The target is HpaR, the regulator of the homoprotocatechuate degradation operon in Alphaproteobacteria. Its site is mostly helical, with a hydrophobic patch, several arginines, other polar residues and a short loop.

Target sequence: MDKPDPSSVPVSSNFGATSRSLPIALLRARERIMVPIREMLQQSGISEQQWRILRVLDEADGMEQTAIAHAACLQLPSLTRILKSMEADGLVARKTDEADRRRTVVTITAEGRSLIARHRARNAEIFATIEAEFGREKLDLLLDLLDELQQTRI

Starting minibinder, 94 residues: HDADDDAAALRRAKRALARKVRRYQRLFDANGEDSDDFVRDFDRIIRNAENLDDLFVQGYLAFNRFGLDIDDDDDDDDDDDGSFRDLFQRFLRQ

Structure prediction before any mutation:
């Protein structure tokens, strides 16, 4: 080999200690934030994924299934399964375009909005606690950095 | 630190993940859902993982994309490998 091997660069900076691995750090931080949210949601018997879908739909006047899948970071078949369960529970309503089955429009129901309303105070308290304990300035910086990270070409 | 112990732990976790994936595949099939992408994605994750960190991160992200929670109940069989859920929880606490 006639030139320096790039593998001589310290590889362990990303793959040695789990506390210094970016994917691990993001996973652990997310799980830490989600614990109290999942505890809150158990009281109404809905999953984290159903909560994401309800929050997305509450801000819209109906959405096509493909748009919901994108916003909730779900594979479309998995979203369809979850929406079927939510419709059976009266949280959403679906209307499918007869000419194109992919153009199903989903709306949140009054019961779905009531469920969001029941959790509004506790959800706000969880995030107020994060802000108080972590610090508003650090939280704002973190969110800005996560935005930049998401837009970084890899 | 013993490289054979690390490799054995990885193989054990891969077997636990594979069992969880096949259980979900049966549930998808029973509900008439297409499981091909699900099985293909997890087979790739299991085949390509070179360490526990990669296996758990990629498995977690894939479960999330398929709308599944890694913490959902596992039926542990009598296998000494343990459930993937329990292995993941220990991983988070390192």
């Amino acid at each position: 080999m006639d030139k320096p091997d790039p593998s001589s660069v310290p590889v362990s900076s990303n793959f040695g200690a789990t506390s210094r691995s970016l994917p691990i750090a993001l996973l652990r931080a997310r799980e830490r934030i989600m614990v109290p949210i999942r505890e809150m949601l158990q009281q109404s018997g809905i999953s984290e994924q159903q909560w994401r879908i309800l929050r997305v739909l509450d801000e819209a006047d109906g959405m096509e299934q493909t748009a919901i899948a994108h916003a909730a970071c779900l594979q479309l078949p998995s979203l369809t399964r979850i929406l079927k369960s939510m419709e059976a529970d009266g949280l959403v309503a679906r209307k499918t375009d007869e000419a194109d089955r992919r153009r199903t429009v989903v709306t949140i129901t009054a019961e779905g909005r009531s469920l969001i309303a029941r959790h509004r105070a506790r959800n706000a308290e969880i995030f107020a606690t994060i802000e108080a304990e972590f610090g508003r300035e650090k939280l704002d910086l973190l969110l800005d950095l996560l935005d930049e990270l998401q837009q970084t070409r890899i | 630190h013993d490289a054979d112990d690390d490799a054995a732990a990885l193989r054990r976790a891969k077997r636990a993940l594979a069992r969880k994936v096949r259980r979900y595949q049966r549930l998808f099939d029973a509900n008439g859902e297409d499981s091909d992408d699900f099985v293909r994605d997890f087979d790739r994750i299991i085949r390509n993982a070179e360490n526990l960190d990669d296996l758990f991160v990629q498995g977690y992200l894939a479960f999330n994309r398929f709308g599944l929670d890694i913490d959902d109940d596992d039926d542990d069989d009598d296998d000494d490998d343990g459930s993937f859920r329990d292995l993941f929880q220990r991983f988070l606490r390192q």

All structures and binding outcomes here are computed predictions, not experimental measurements.

Problem: Should I prioritize p.Asn64Gln + p.Asp69Ser when choosing which binders to make? In the starting binder, Asn64 hydrogen-bonds to target Arg52, and loop residue Asp69 forms a salt bridge with target Arg38.

Solution: Yes; predicted binding rises, and this becomes the running best. Gln64 keeps the hydrogen bond, while Ser69 loses the bridge and only grazes target Gln49. The bridge seems dispensable, but the contacts do not explain the gain.

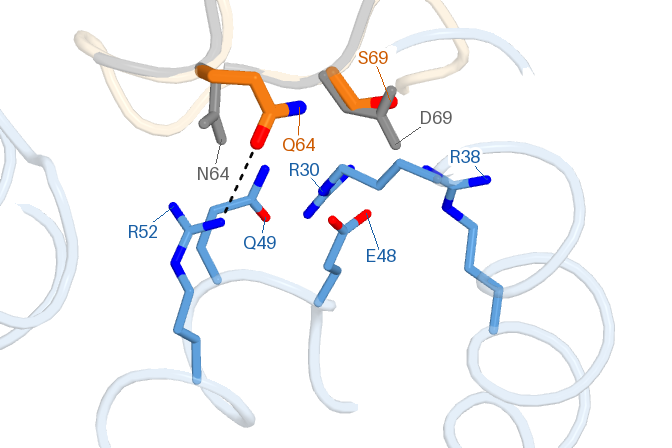
p.Asn64Gln + p.Asp69Ser near target Arg38, Gln49 and Arg52, with old side chains gray, new ones orange and target residues blue. Throughout, dashed lines are the polar contacts of just the one model drawn; a bond that most other predictions lack is treated as absent in the text.

Problem: How does p.Phe91Val + p.Gln94Glu fare against the running best? Binder Phe91, in helix 4, rests against target Ile24, and both old residues make backbone hydrogen bonds to target Arg28.

Solution: It is predicted to fare worse and is dropped. Val91 keeps its bond but loses Ile24, while Glu94 only brushes Arg28. Valine may be too short for the hydrophobic patch, though either change could be responsible.

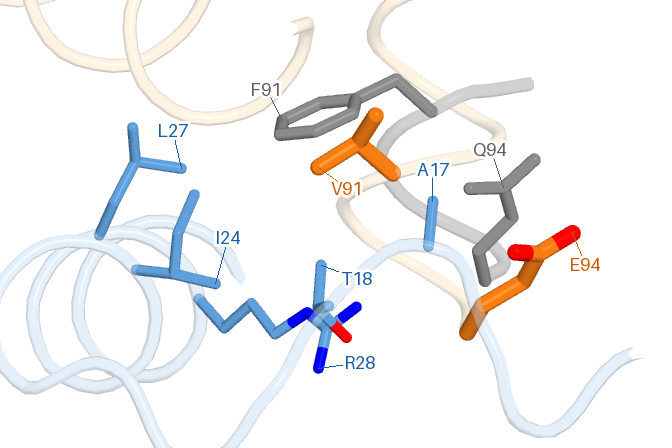
p.Phe91Val + p.Gln94Glu near target Ile24, Leu27 and Arg28.

Problem: How would you characterise the effect of p.Phe66Asp? Binder Phe66, in helix 3, lies against target Gln75 and makes backbone hydrogen bonds to target Ser78 and Arg81.

Solution: Neutral: modelled binding is about the same, and Phe66 stays. Asp66 retains both bonds, while binder Arg65 now leans on Gln75 and binder Gln64 bonds to target Arg30. The backbone contacts may matter more than the ring.

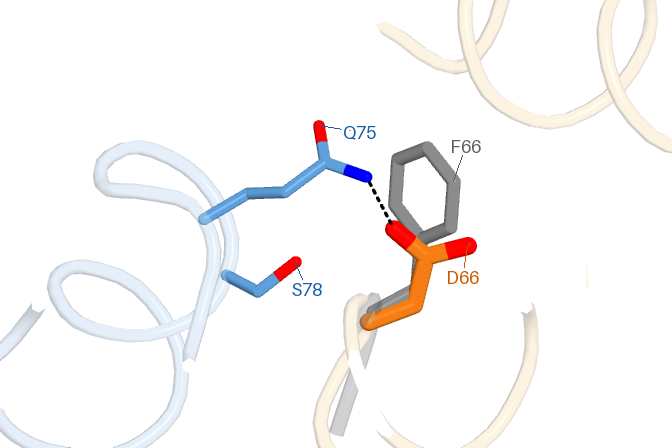
p.Phe66Asp beside target Gln75 and Ser78.

Problem: Should I prioritize p.Val57Leu? Binder Val57, in helix 3, touches target Ile24 and Leu27.

Solution: Yes; computed binding rises, and Leu57 is carried forward. It settles against target Pro23, and binder Asp53 gains a hydrogen bond to target Thr18. The longer nonpolar side chain probably fits this patch better.

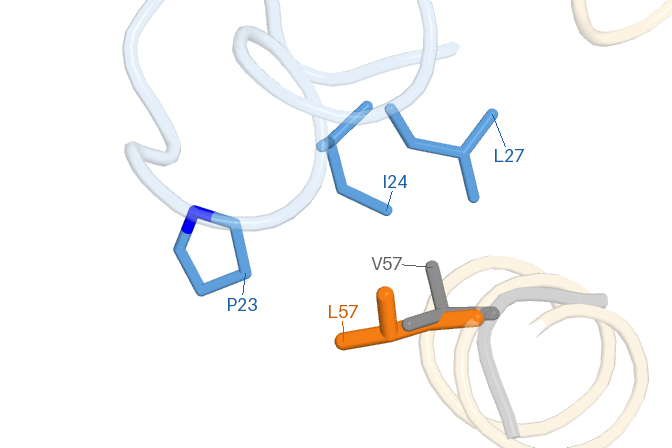
p.Val57Leu beside target Pro23, Ile24 and Leu27.

Problem: How does p.Asn31Tyr + p.Leu68Phe + p.Asp71Asn fare? Binder Asn31, in helix 1, has no lasting contact. In the binder's loop, Leu68 skims target Gln49 and Arg81, and Asp71 sits near the similarly charged target Glu31.

Solution: It is predicted to fare better and becomes the running best. Tyr31 and Phe68 both lie against Arg81, Phe68 makes a backbone hydrogen bond to Gln49, and Asn71 hydrogen-bonds to Glu31. Binder Asp53 loses its bond to target Thr18. Aromatic packing on arginine and relief of repulsion are both plausible causes, which this step cannot separate.

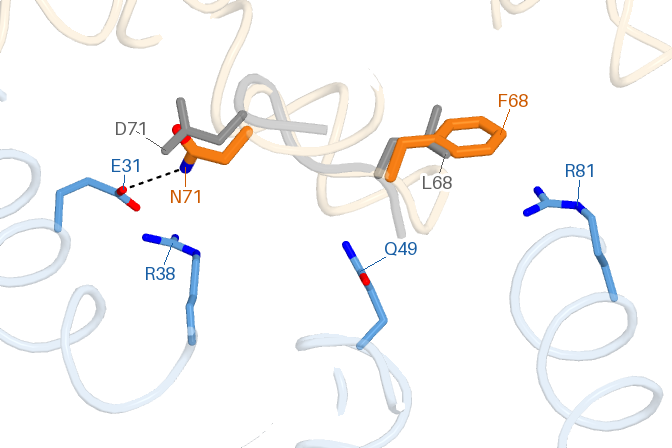
p.Leu68Phe + p.Asp71Asn near target Glu31, Gln49 and Arg81.

Problem: What is the effect of p.Asp6Ser + p.Gln64Met + p.Phe88Arg? Binder Asp6 has no stable contact, and Gln64 lightly touches target Arg30, Glu48, Arg52, Cys73 and Leu74. Binder Phe88, in helix 4, meets target Leu27 and Glu31.

Solution: Strongly unfavourable: predicted binding suffers greatly, and nothing is kept. Ser6 remains uninvolved, and Met64 makes only light contacts. Arg88 forms a salt bridge with Glu31 but approaches positive target Arg38 and leaves Leu27. Lost packing and repulsion may contribute, even though binder Phe56 now reaches Leu27, but Met64 could share the blame.

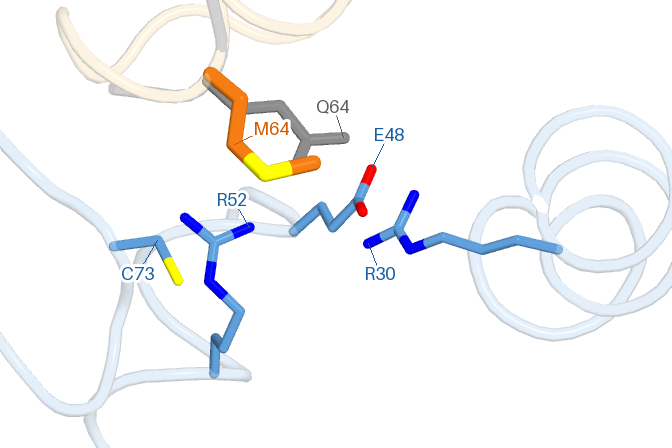
p.Gln64Met among target Arg30, Glu48, Arg52 and Cys73.

Problem: Should I prioritize p.Phe68Tyr + p.Asp72His + p.Phe91Trp? Binder Phe68 contacts target Gln49 and Arg81, binder Asp72 grazes Gln49, and binder Phe91 contacts target Ile24 and Arg28.

Solution: No, deprioritize it; expected binding falls, and the running best stands. Tyr68 adds a hydrogen bond to Arg81 but loses the one to Gln49, and His72 has no lasting contact. Trp91 additionally reaches target Leu27, while binder Phe88 loses target Glu31. The bulkier rings may disturb neighbouring contacts.

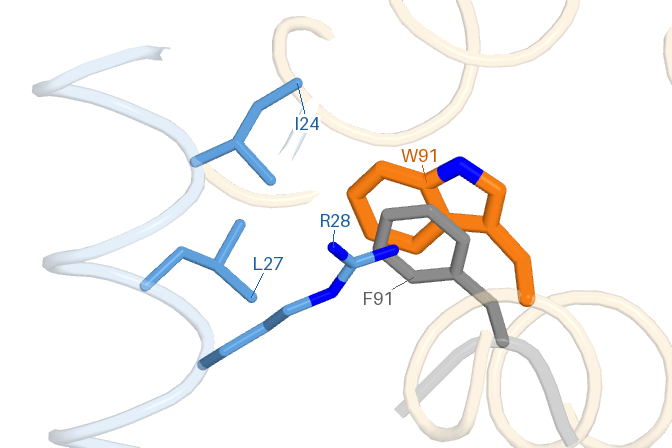
p.Phe91Trp beside target Ile24, Leu27 and Arg28.

Problem: How does p.Ile70Val fare? Binder Ile70 lies in a loop without consistently touching the target.

Solution: It fares about equally in the prediction and is not kept. Val70 also stays off the target, which probably explains the tolerance. Binder Gln64 gains a hydrogen bond to target Glu48, without evident benefit.

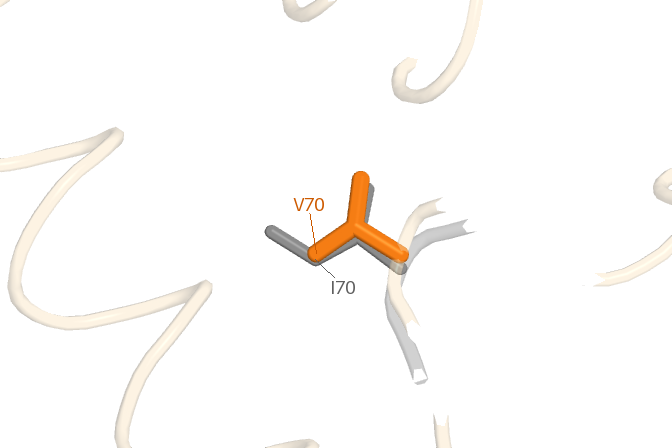
p.Ile70Val, with no target residue near enough to draw.

Problem: How would you characterise p.Phe28Ile? Binder Phe28, in helix 1, just brushes target Arg81.

Solution: Neutral: computed binding is essentially unaltered, and Phe28 stays. Ile28 loses that light touch, which presumably contributes little.

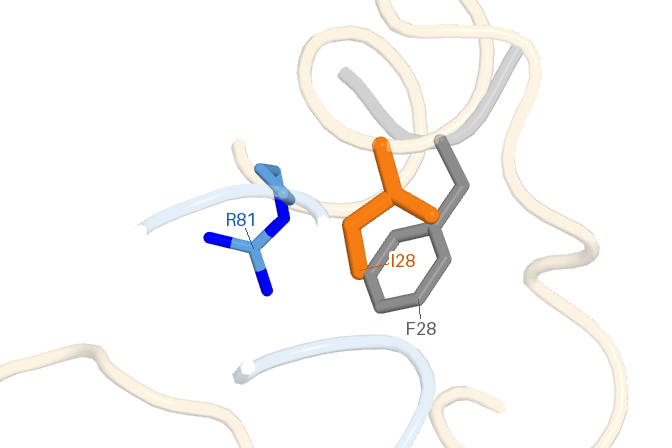
p.Phe28Ile near target Arg81.

Problem: Should I prioritize p.Asp34Glu? Binder loop residue Asp34 has no regular partner on the target.

Solution: There is no particular reason to; predicted binding is about unchanged, and Asp34 stays. Glu34 keeps the charge and finds no partner either, so its extra length appears irrelevant.

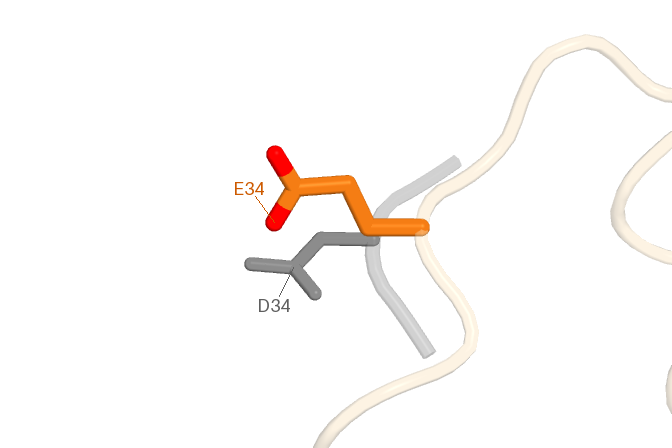
p.Asp34Glu, with no target residue within drawing range.

Problem: How does p.Asp54Ser + p.Gln64Tyr + p.Phe66Ile fare? In binder helix 3, Asp54 has no stable contact, Gln64 sits loosely by target Arg30, Arg52 and their neighbours, and Phe66 engages target Gln75, Ser78 and Arg81.

Solution: It is predicted to fare far worse and is discarded. Ser54 stays uninvolved, Tyr64 presses against target Arg30, Arg52 and Cys73, and Ile66 keeps only the Ser78 bond. Tyrosine may crowd a largely polar spot, or branched isoleucine may shift the backbone. Losing the ring alone seems an unlikely cause, since aspartate is tolerated there.

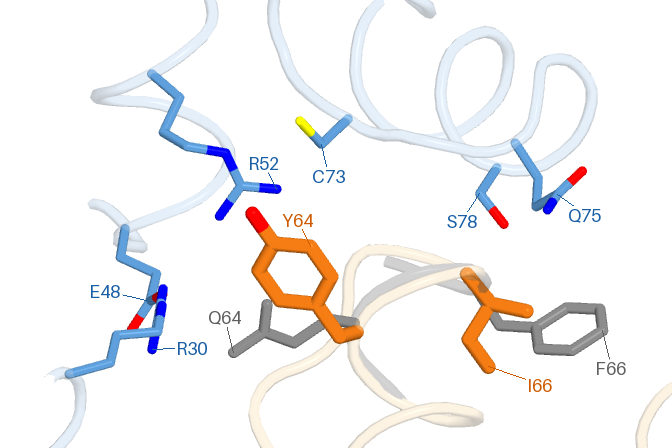
p.Gln64Tyr + p.Phe66Ile near target Arg30, Arg52, Cys73, Gln75 and Ser78.

Problem: What is the effect of p.Asp34Glu + p.Arg65Pro + p.Ile70Val? Of these binder residues, only Arg65 in helix 3 holds the target, bonding backbone to backbone with its Gln75.

Solution: Neutral: modelled binding hardly moves, and nothing is kept. Pro65 preserves the bond and rests against Gln75, while Glu34 and Val70 remain uninvolved. A main-chain bond presumably has little need of the arginine side chain.

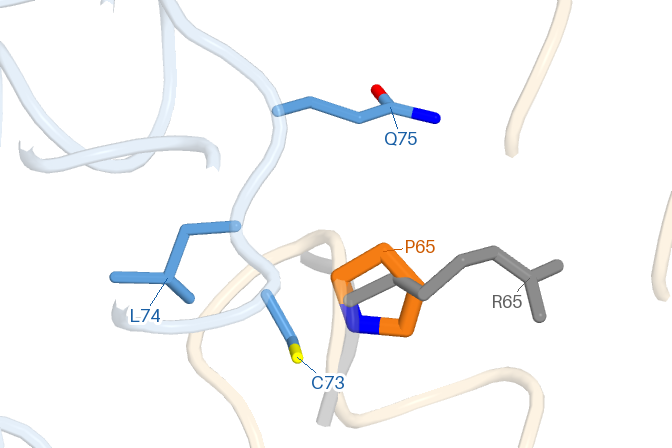
p.Arg65Pro beside target Cys73, Leu74 and Gln75.

Problem: Should I prioritize p.Asn71His + p.Leu92Phe? Binder Asn71 hydrogen-bonds to target Glu31, and binder Leu92, in helix 4, lies against target Arg28 and Glu31.

Solution: No; predicted binding falls, and both changes are dropped. His71 keeps its bond and also touches and bonds to target Arg38. Phe92 trades Glu31 for target Leu27, and binder Tyr60 loses its packing against Glu31. Looser packing around that glutamate may outweigh the gains.

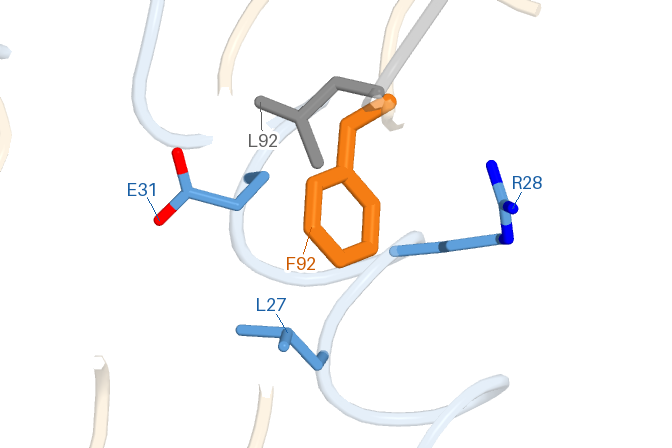
p.Leu92Phe beside target Leu27, Arg28 and Glu31.

Problem: How does p.Tyr24Leu + p.Asp34Glu + p.Asn51Thr fare? None of these binder residues, in helix 1 and the loops, consistently touches the target.

Solution: It is predicted to fare about equally and is not kept. The replacements form no lasting contacts either, the likely reason they matter little.

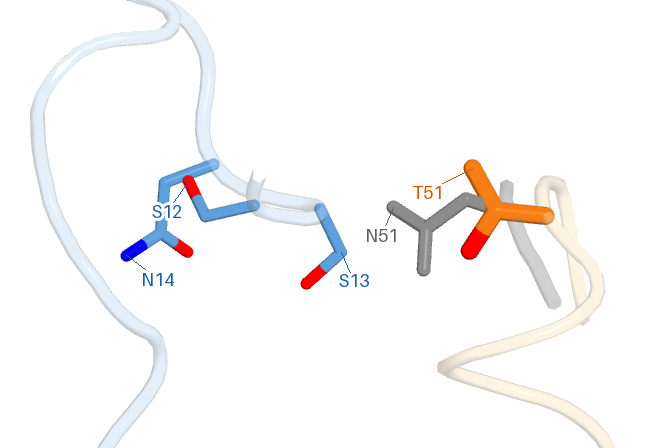
p.Asn51Thr near target Ser12, Ser13 and Asn14.

Problem: How would you characterise p.Phe28Ile + p.Asp29Ala + p.Arg90Gly? Binder Phe28 grazes target Arg81, while binder Asp29 in helix 1 and Arg90 in helix 4 lack stable contacts.

Solution: Neutral: expected binding is about the same, and the running best stands. No new residue holds the target. Binder Glu33 gains a hydrogen bond to target Ser78, and binder Leu92 a backbone bond to target Arg28, apparently to little net effect.

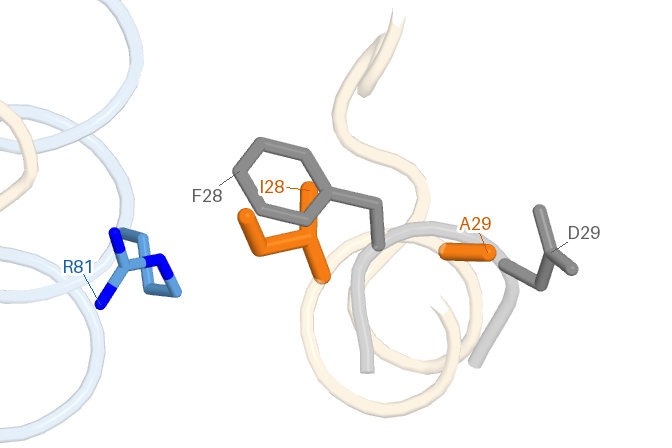
p.Phe28Ile + p.Asp29Ala near target Arg81.

The best design overall carries p.Asn31Tyr + p.Val57Leu + p.Asn64Gln + p.Leu68Phe + p.Asp69Ser + p.Asp71Asn. It is predicted to bind far better than the start, with a confidently modelled interface.

Final sequence: HDADDDAAALRRAKRALARKVRRYQRLFDAYGEDSDDFVRDFDRIIRNAENLDDLFLQGYLAFQRFGFSINDDDDDDDDDDGSFRDLFQRFLRQ

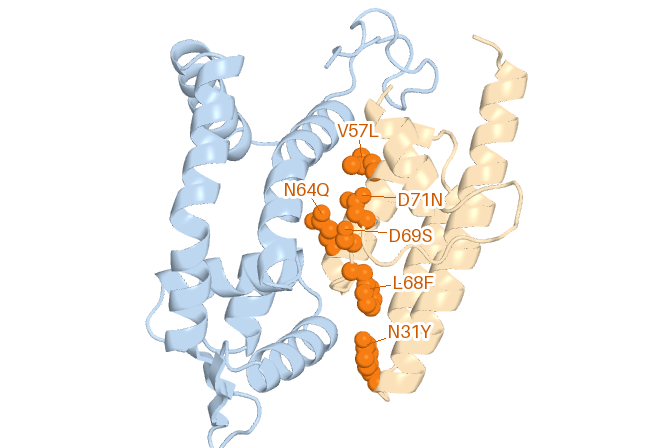
The final complex, with the target pale blue, the binder pale orange and side chains that differ from the start as orange spheres.

For this target, the predictions favor covering its Pro23, Ile24 and Leu27 with nonpolar and aromatic binder side chains: Leu57, Tyr60, Phe88 and Phe91, with Leu92 alongside. Tyr60 also hydrogen-bonds to target Arg30 and Glu31, while binder positions 65 and 66 supply backbone bonds and tolerate some substitution. Leucine at 57 is the only gain isolated by a single change. In combination, the predictions favor binder rings at 31 and 68 against target Arg81, neutral Asn71 facing target Glu31, and polar residues at 64 and 69.

They disfavor combinations that put methionine or tyrosine at binder position 64, arginine at 88, valine or tryptophan at 91, or phenylalanine at 92, though none of these is tested alone. Changes confined to positions with little or no target contact bring no predicted benefit.